# Nanobody candidates against a Caulobacter MmcQ/YjbR family DNA-binding protein

Target, MmcQ/YjbR family DNA-binding protein from Caulobacter: MTEAELRALALSLPETLEVPHFPTASFRVRGKIYLTIGEGRDDTPAVLRLPAHIQEAVLQSDADTAESVGGYWGRMGWTRFFIERMENEKLADLVRLAWRQVAPKKLISGGAG

Starting nanobody, numbered sequentially along the chain: QVQLVETGGGLVQAGGSLRLSCAASGRTFGFDLMAWFRQAPGTEREFVALISVGGNTKYADSVKGRFVISRDNDKNMAYLQMNSLKSEDTAIYYCGAVSFWASDDYDLQGPYDYWGQGTQVTVSS

A model of the two together, with the target as the first chain:
């Protein structure tokens, strides 16, 4: 997935706003970050907050494209991805899961409209 | 394994200057934050300064205007230029670092993922 495609996907999700975050771009619902897009030498790194069991599965199945950010935040599910290396539909699903971690429940259940 | 090593400590006269360095070794994508802390005998470790990967800085009031933090992102290094040193600056100085920080509100006390072993700074009167 390209940076432009990832940005477009994030901004399509309800109430997502793009806000600068220590020179990354962050994507938030009501101030809560669920995705950052940064700079890399060869590949674009992005960081997503994932549920613990999803992070564990991804780190096993996609070890070449995903890694925990480490430390406290890594233990809380924050996971770095090299977005050009990952299949588009898989990354899109992970972005939607990360959005669900921060979205108000009424946006999740009442998303028609 | 990421390791932080502080250098540049030593004995200096009051009013003098020192420059501390913190070098990271091992595999890392770099750090969202690097910081300096200090601890004098019989006291708690106290925050001195931090710098984000984007170059934004914060300082403890006790060092504002005297100390300057900087970093070299390509080398994963942080520096603390200490000017106009006072005897109350005598302490072991520790470098701390955070790989990723998910909030705009930095807790100056941490959590930091990595710490160095410290370097002694002694300011004589």
């Amino acid at each position: 997935m390209t940076e432009a495609e990832l940005r477009a996907l994030a901004l399509s999700l309800p109430e997502t706003l793009e806000v600068p975050h220590f020179p990354t771009a962050s994507f938030r619902v009501r101030g809560k970050i669920y995705l950052t897009i940064g700079e890399g030498r060869d590949d674009t790194p992005a960081v997503l907050r994932l549920p613990a069991h999803i992070q564990e599965a991804v780190l096993q199945s996609d070890a070449d494209t995903a890694e925990s950010v480490g430390g406290y935040w890594g233990r809380m599910g924050w996971t770095r991805f090299f977005i050009e290396r990952m299949e588009n539909e898989k990354l899109a699903d992970l972005v939607r899961l990360a959005w669900r971690q921060v979205a108000p429940k009424k946006l999740i259940s009442g998303g028609a409209g | 394994q990421v390791q932080l090593v502080e250098t540049g400590g030593g004995l200096v006269q009051a009013g003098g200057s020192l420059r501390l360095s913190c070098a990271a070794s091992g595999r890392t994508f770099g750090f969202d934050l690097m910081a300096w802390f200090r601890q004098a005998p019989g006291t708690e470790r106290e925050f001195v300064a931090l710098i984000s990967v984007g170059g934004n800085t914060k300082y403890a009031d006790s060092v504002k205007g005297r100390f300057v933090i900087s970093r070299d992102n390509d080398k994963n290094m942080a520096y603390l230029q200490m000017n106009s040193l006072k005897s109350e600056d005598t302490a072991i100085y520790y470098c701390g670092a955070v790989s990723f920080w998910a909030s705009d509100d930095y807790d100056l006390q941490g959590p930091y993922d990595y710490w160095g072993q410290g370097t002694q700074v002694t300011v004589s009167s």

Everything below is computed, not measured: the structures are models, and the outcomes are binding predictions read from a model's score for the interface.

## D32K/N56E/F100Y/P111Q

This candidate changes one residue in CDR1, one in CDR2 and two in CDR3 of the starting design, the first template. It is superior by the score and becomes the new template.

Asp32 and Asn56 have no steady target contact beforehand. Lys32 hydrogen-bonds to the backbone of target Phe22 and packs against its ring, which Glu56 also meets. In CDR3, Phe100 already sits among target Thr36, Val47, Val69, Trp73 and Trp78; Tyr100 keeps that packing and adds a hydrogen bond to Thr36. Pro111 rests on target Tyr72, while Gln111 hydrogen-bonds to Tyr72 and also reaches Trp73. The likely gain is polar contact added without giving up aromatic packing, though the four replacements are not separated.

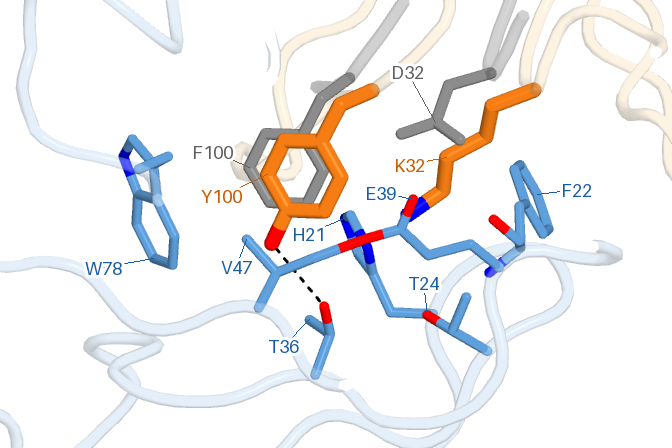
Close-up of F100Y and D32K near target His21, Phe22, Thr24, Thr36, Glu39, Val47 and Trp78, with the old side chains gray, the new ones orange and the target's residues blue. Only one of the repeated predictions is pictured each time, with dashes for its possible hydrogen bonds; only those that persist from model to model count as bonds in the text.

## K32D/L50G/D113E

One replacement falls in each CDR. Predicted affinity stays about level, so the template is unchanged.

Asp32 gives up Lys32's hydrogen bond and packing at target Phe22 and only grazes Pro23. Position 50 has no steady contact as either leucine or glycine. Glu113 still packs on target Gly71, but its hydrogen bond moves from the backbone of Tyr72 to that of Gly71. Around them, binder Ser52, Glu56 and Lys58 come off Phe22 while Val53 moves onto it. Glutamate probably serves at 113 because it keeps aspartate's negative charge. The level result may also hide effects that cancel.

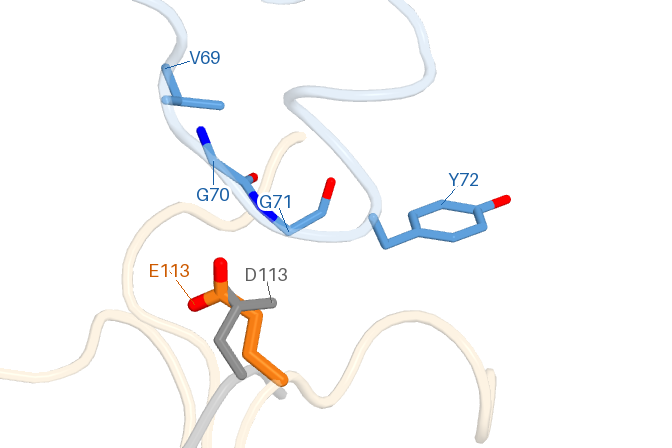
Close-up of D113E near target Val69, Gly70, Gly71 and Tyr72.

## S52N/L108N

The template now receives one replacement in CDR2 and one in CDR3. The candidate is superior by the score and takes over as the template.

Ser52 packs on target Phe22. Asn52 does too, and adds a hydrogen bond to the Phe22 backbone and packing on Pro23. Position 108 has no steady contact before or after. Nearby, binder Leu50 now packs on Phe22, while Val53 leaves Pro23. Asparagine's larger, polar side chain plausibly suits this exposed backbone and ring better than serine does, but L108N is not ruled out as a contributor.

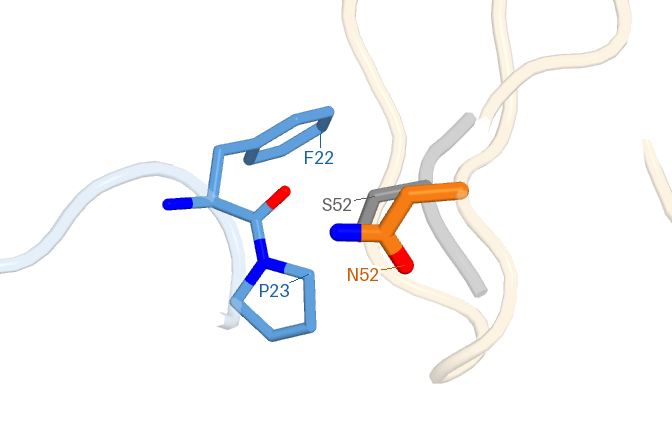
Close-up of S52N near target Phe22 and Pro23.

## N52S/E56R/K58L/Y100F

Three CDR2 positions and the central CDR3 tyrosine change together. The result is inferior by the score, and the template stays.

Ser52 loses the hydrogen bond to the Phe22 backbone and the packing on that ring; it keeps Pro23 and hydrogen-bonds to target Glu39 instead. Arg56 and Leu58 both still pack on Phe22, as Glu56 and Lys58 did. Phe100 holds its hydrophobic neighbors and its backbone hydrogen bond to Trp73, but loses the hydrogen bond to Thr36 and the contact with Glu39. Phenylalanine has no hydroxyl, so a lost polar contact at 100 may be part of the drop; the other three replacements could matter as much.

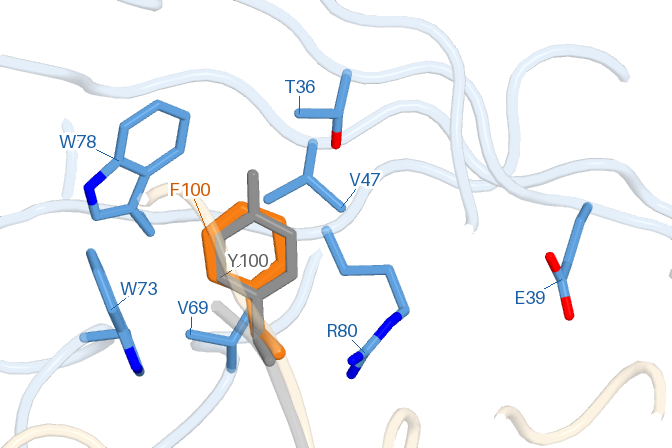
Close-up of Y100F near target Thr36, Glu39, Val47, Val69, Trp73, Trp78 and Arg80.

## F29N/D104L/Y106L/G110S

This candidate alters CDR1 once and CDR3 three times. Its predicted affinity falls sharply, and the template is kept.

In the template, Phe29 has no steady target contact and Gly110 only brushes target Tyr72. The other two do more: Asp104 forms a salt bridge with target Arg28, and Tyr106 packs on Phe22. The model finds no reliable placement for the new candidate, so its contacts cannot be read. Leucine carries no charge and cannot replace the salt bridge at 104, which is a plausible part of the loss.

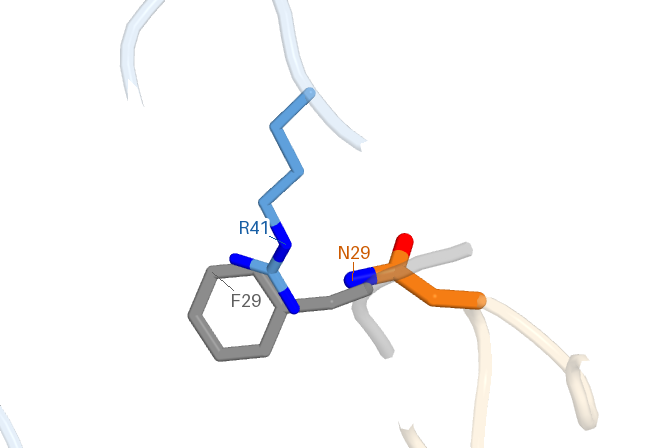
Close-up of F29N near target Arg41.

## F29L/E56N

Here one CDR1 and one CDR2 residue change. The score barely moves, and the template remains in place.

Position 29 makes no steady target contact as phenylalanine or leucine. At 56, asparagine packs on target Phe22 just as glutamate does. The negative charge at 56 therefore seems unnecessary in this setting, unless the two replacements offset each other.

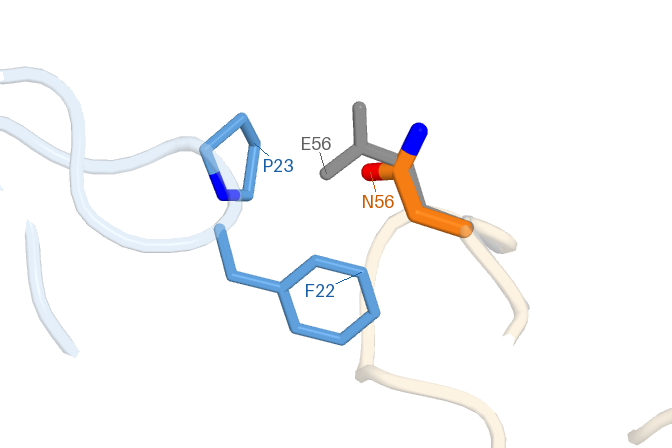
Close-up of E56N near target Phe22 and Pro23.

## V98W/Y100D/S103V/D113H

All four replacements lie in CDR3. The candidate is far inferior by the score and is not carried forward.

Val98 touches target Trp73 only lightly in the template, and Ser103 packs on the same tryptophan. Asp113 packs on Gly71 and hydrogen-bonds to the Tyr72 backbone. Tyr100 is the most connected, with its hydrogen bond to Thr36 and its packing on Glu39, Val47, Val69, Trp73 and Trp78. No dependable pose emerges for the variant. Aspartate has no aromatic ring to fill that pocket and brings negative charge near target Glu39, which probably counts against it.

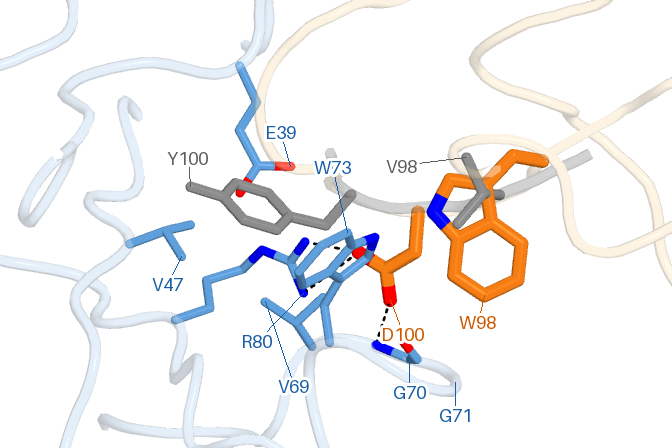
Close-up of Y100D and V98W near target Glu39, Val47, Val69, Gly70, Gly71, Trp73 and Arg80.

## L50E/Y100R/G110K

One CDR2 and two CDR3 residues become charged. Predicted affinity drops by a large margin; the template holds.

Leu50 packs on target Phe22, Tyr100 occupies the Thr36 and tryptophan pocket, and Gly110 has only a marginal contact with Tyr72. The model cannot position the changed binder with confidence. Arginine is large but not aromatic, so it likely replaces Tyr100 poorly, though a charge at 50 or 110 could also contribute.

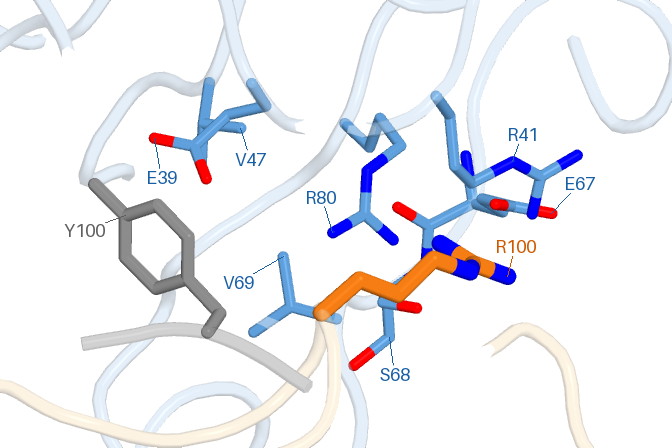
Close-up of Y100R laid onto the earlier design's pose, near target Glu39, Arg41, Val47, Glu67, Ser68, Val69 and Arg80.

## T57P/A102S/S103V

The replacements are one in CDR2 and two neighbors in CDR3. By the score this candidate is much inferior, leaving the template as it was.

Thr57 makes only slight contact with target Phe22. Ala102 packs on both Trp73 and Trp78, and Ser103 on Trp73. What the new side chains do is unknown, because the predicted placement is unreliable. Serine is more polar than alanine and may suit the two tryptophans less well, but that small change need not account for so large a fall.

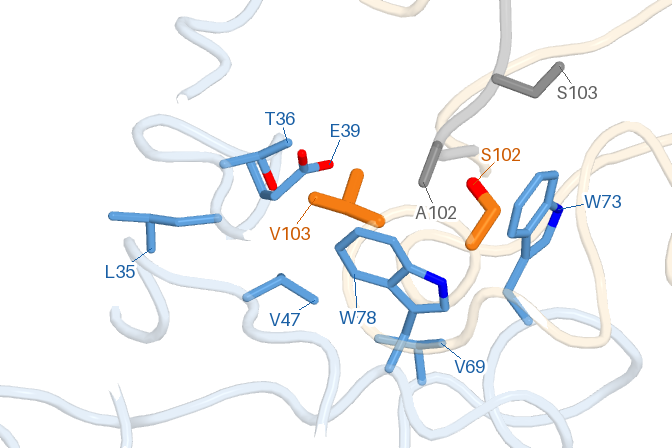
Close-up of A102S and S103V laid onto the earlier design's pose, near target Leu35, Thr36, Glu39, Val47, Val69, Trp73 and Trp78.

## L50T/N52T/S103T

Threonine enters twice in CDR2 and once in CDR3. Predicted affinity falls heavily, and the template survives.

Leu50 and Asn52 both pack on target Phe22 in the template, and Asn52 also bonds to its backbone and packs on Pro23. Ser103 packs on Trp73. The variant's pose is too uncertain to show which of these contacts remain. Threonine lacks asparagine's amide, so the loss at 52 is a reasonable suspect; L50G, by contrast, sits in a candidate that scores level.

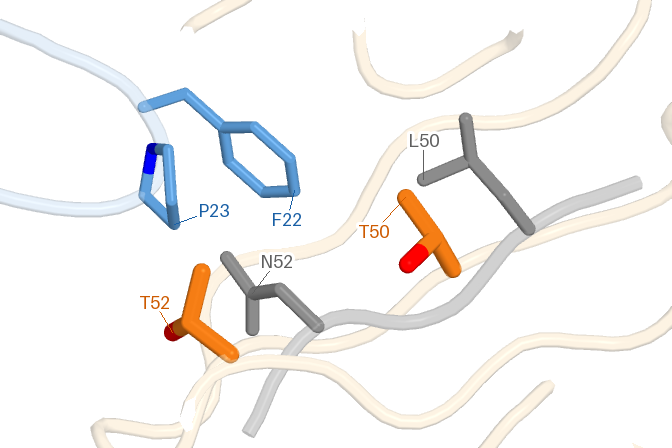
Close-up of N52T and L50T near target Phe22 and Pro23.

## N52E/A102M/S103F/D104N

CDR2 changes once, and three consecutive CDR3 residues change with it. The outcome is far inferior by the score, with the template retained.

The template has Asn52 on target Phe22 and Pro23, Ala102 between Trp73 and Trp78, Ser103 on Trp73, and Asp104 in its salt bridge with Arg28. None of the replacements can be assigned a trustworthy contact. Methionine and phenylalanine are much larger than the residues they replace, so crowding against the tryptophans is a likely problem, alongside the lost charge at 104.

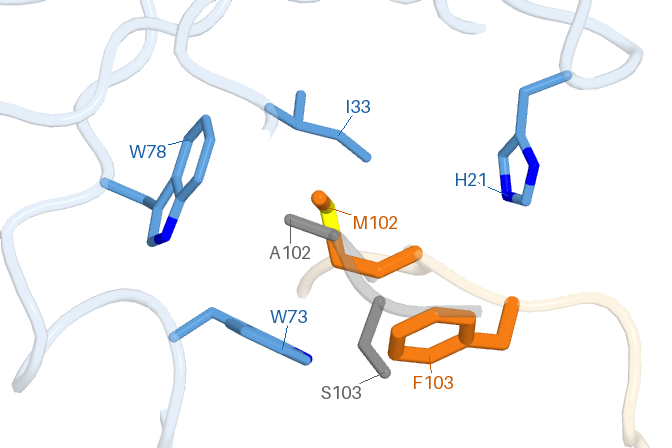
Close-up of A102M and S103F near target His21, Ile33, Trp73 and Trp78.

## K58G/A102I/Q111M/D113K

One CDR2 and three CDR3 positions are replaced. Predicted affinity is sharply lower, and the template does not change.

Lys58 packs on target Phe22, Ala102 on Trp73 and Trp78, and Gln111 on Tyr72 and Trp73. Asp113 packs on Gly71 and bonds to the Tyr72 backbone. The candidate has no pose firm enough to compare. Isoleucine is bulkier than alanine and may not fit at 102, but glycine at 58 also removes a whole side chain.

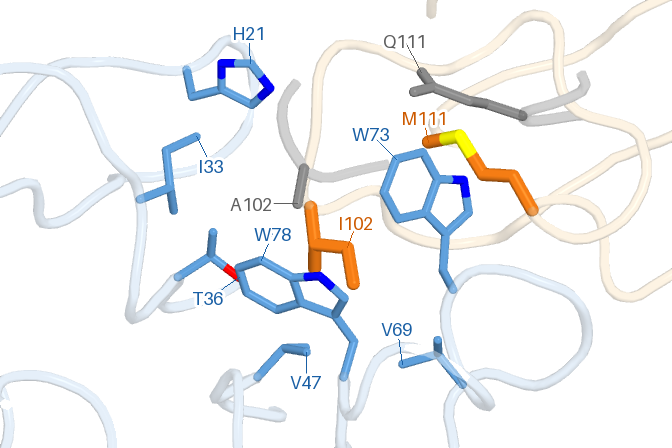
Close-up of A102I and Q111M near target His21, Ile33, Thr36, Val47, Val69, Trp73 and Trp78.

## F29S/V53R/Q109L

This candidate changes one residue in each CDR. It is superior by the score and becomes the template.

Positions 29 and 109 have no steady target contact before or after. Val53 lightly touches target Pro23; Arg53 lightly touches Glu39 and Arg41 instead. Asp113, though unchanged, loses both its packing on Gly71 and its bond to the Tyr72 backbone. The backbone hydrogen bond to His21 passes from binder Trp101 to Ser103. These contacts do not explain the gain.

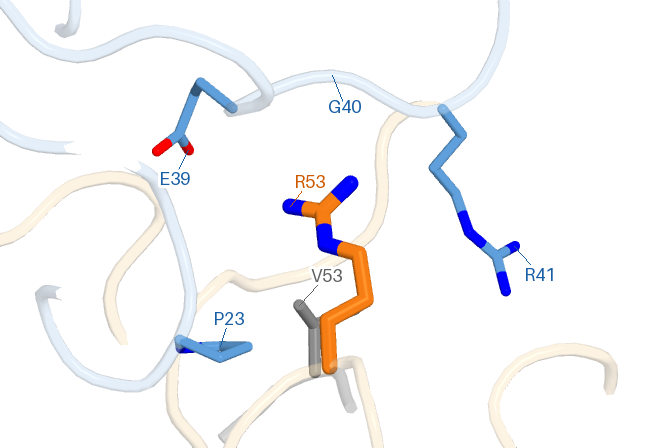
Close-up of V53R near target Pro23, Glu39, Gly40 and Arg41.

## A102V/D104L

Only two CDR3 residues change. Even so, the candidate is far inferior by the score, and the template stands.

Ala102 packs on target Trp73 and Trp78, and Asp104 pairs with Arg28. The model gives no confident view of either new side chain. Leucine again removes the charge that Arg28 pairs with, a likely cost, while valine adds bulk at 102. One or both could be responsible.

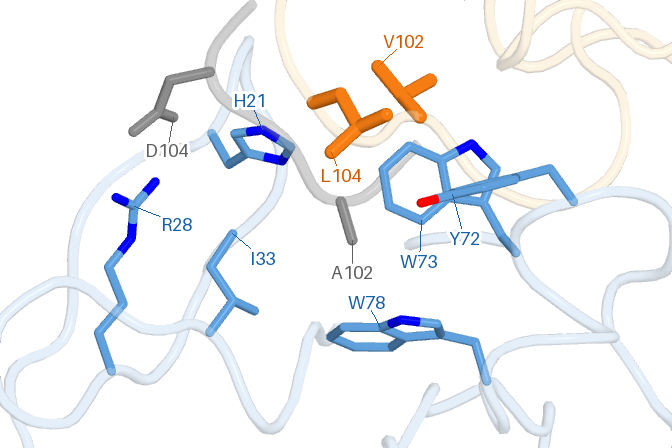
Close-up of A102V and D104L laid onto the earlier design's pose, near target His21, Arg28, Ile33, Tyr72, Trp73 and Trp78.

## L50T/T57L/Y100K/S103G

Two replacements fall in CDR2 and two in CDR3. Predicted affinity collapses relative to the template, which is kept.

Leu50 packs on target Phe22, and Thr57 barely reaches it. Ser103 packs on Trp73 and makes a backbone hydrogen bond to His21, while Tyr100 fills its usual pocket. The variant's own contacts remain unresolved. Lysine's positive charge might have suited nearby Glu39, but it offers no aromatic surface for the rest of the pocket, which probably matters more.

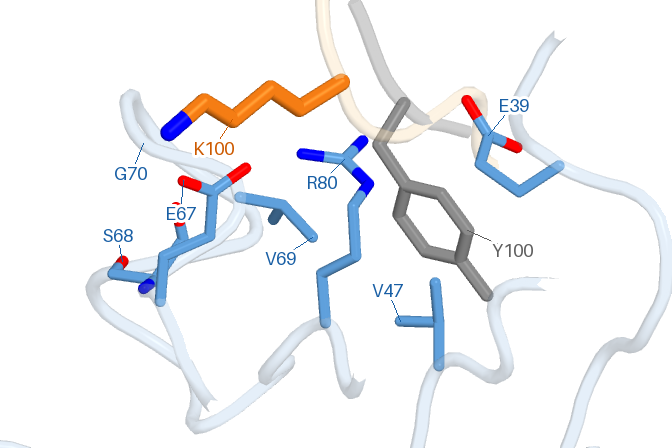
Close-up of Y100K laid onto the earlier design's pose, near target Glu39, Val47, Glu67, Ser68, Val69, Gly70 and Arg80.

## K58R/Y100I/D104K

One CDR2 and two CDR3 residues change. The candidate is inferior by a wide margin, and the template is retained.

Lys58 packs on target Phe22, Tyr100 on the Val47, Val69 and tryptophan pocket, and Asp104 pairs with Arg28. The changed complex is not modelled reliably. Lysine at 104 would set positive charge against positive charge, a probable penalty; isoleucine at 100 is hydrophobic but lacks the ring and hydroxyl.

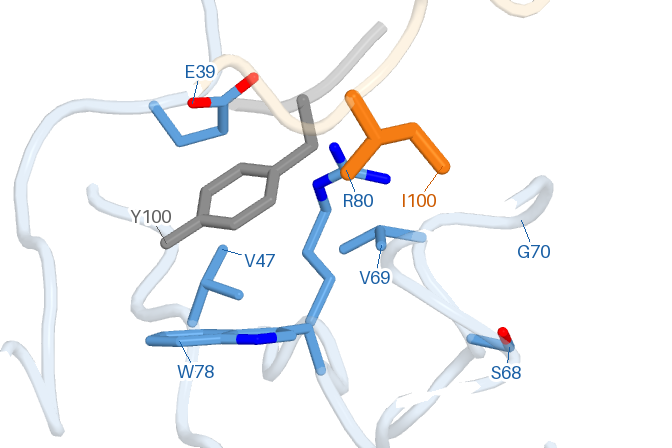
Close-up of Y100I laid onto the earlier design's pose, near target Glu39, Val47, Ser68, Val69, Gly70, Trp78 and Arg80.

## The overall best design

The best design is the template set by F29S/V53R/Q109L, which also carries D32K, S52N, N56E, F100Y, L108N and P111Q. It is far superior to the starting design by the score, with moderate confidence in its modelled interface.

Final sequence: QVQLVETGGGLVQAGGSLRLSCAASGRTSGFKLMAWFRQAPGTEREFVALINRGGETKYADSVKGRFVISRDNDKNMAYLQMNSLKSEDTAIYYCGAVSYWASDDYDNLGQYDYWGQGTQVTVSS

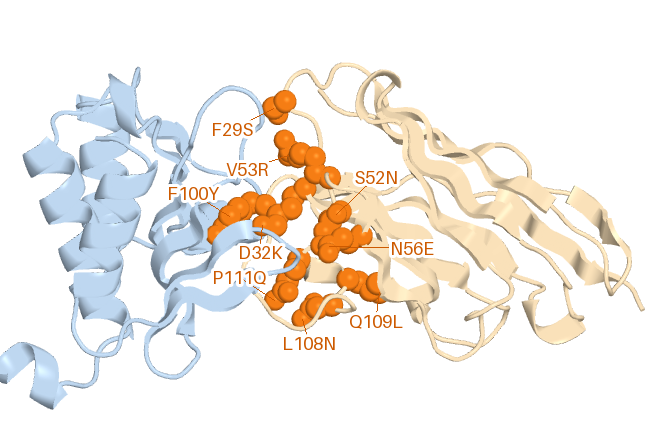
The whole final complex, with the target pale blue, the binder pale orange and the side chains that differ from the start shown as orange spheres.

## What this target wants from a binder

The predictions favor an aromatic side chain at binder position 100, ideally tyrosine, in the pocket of target Thr36, Val47, Val69, Trp73 and Trp78. Aspartate, arginine, lysine and isoleucine there all appear in candidates that fall sharply. Phenylalanine keeps the packing but appears in a milder loss.

Beside it, they favor small Ala102 and Ser103 against the target tryptophans, and negative Asp104 opposite target Arg28. Every replacement tried at these three positions belongs to a much weaker candidate, always in company, so the individual costs are unknown. Bulk at 102 and a neutral or positive residue at 104 are best avoided.

Around target Phe22, asparagine at 52 is favored for its side-chain bond to the backbone, with Lys58 packing alongside. Leu50 packs there too, but its importance is unsettled, since glycine appears in a level candidate. Lys32 gains polar contacts in the models, yet its reversal to aspartate also accompanies a level score. At 56, glutamate and asparagine look nearly interchangeable.

Gln111 offers contact with target Tyr72 and Trp73. Position 29 tolerates some change, and the contacts of Asp113 seem dispensable, as the best design lacks them.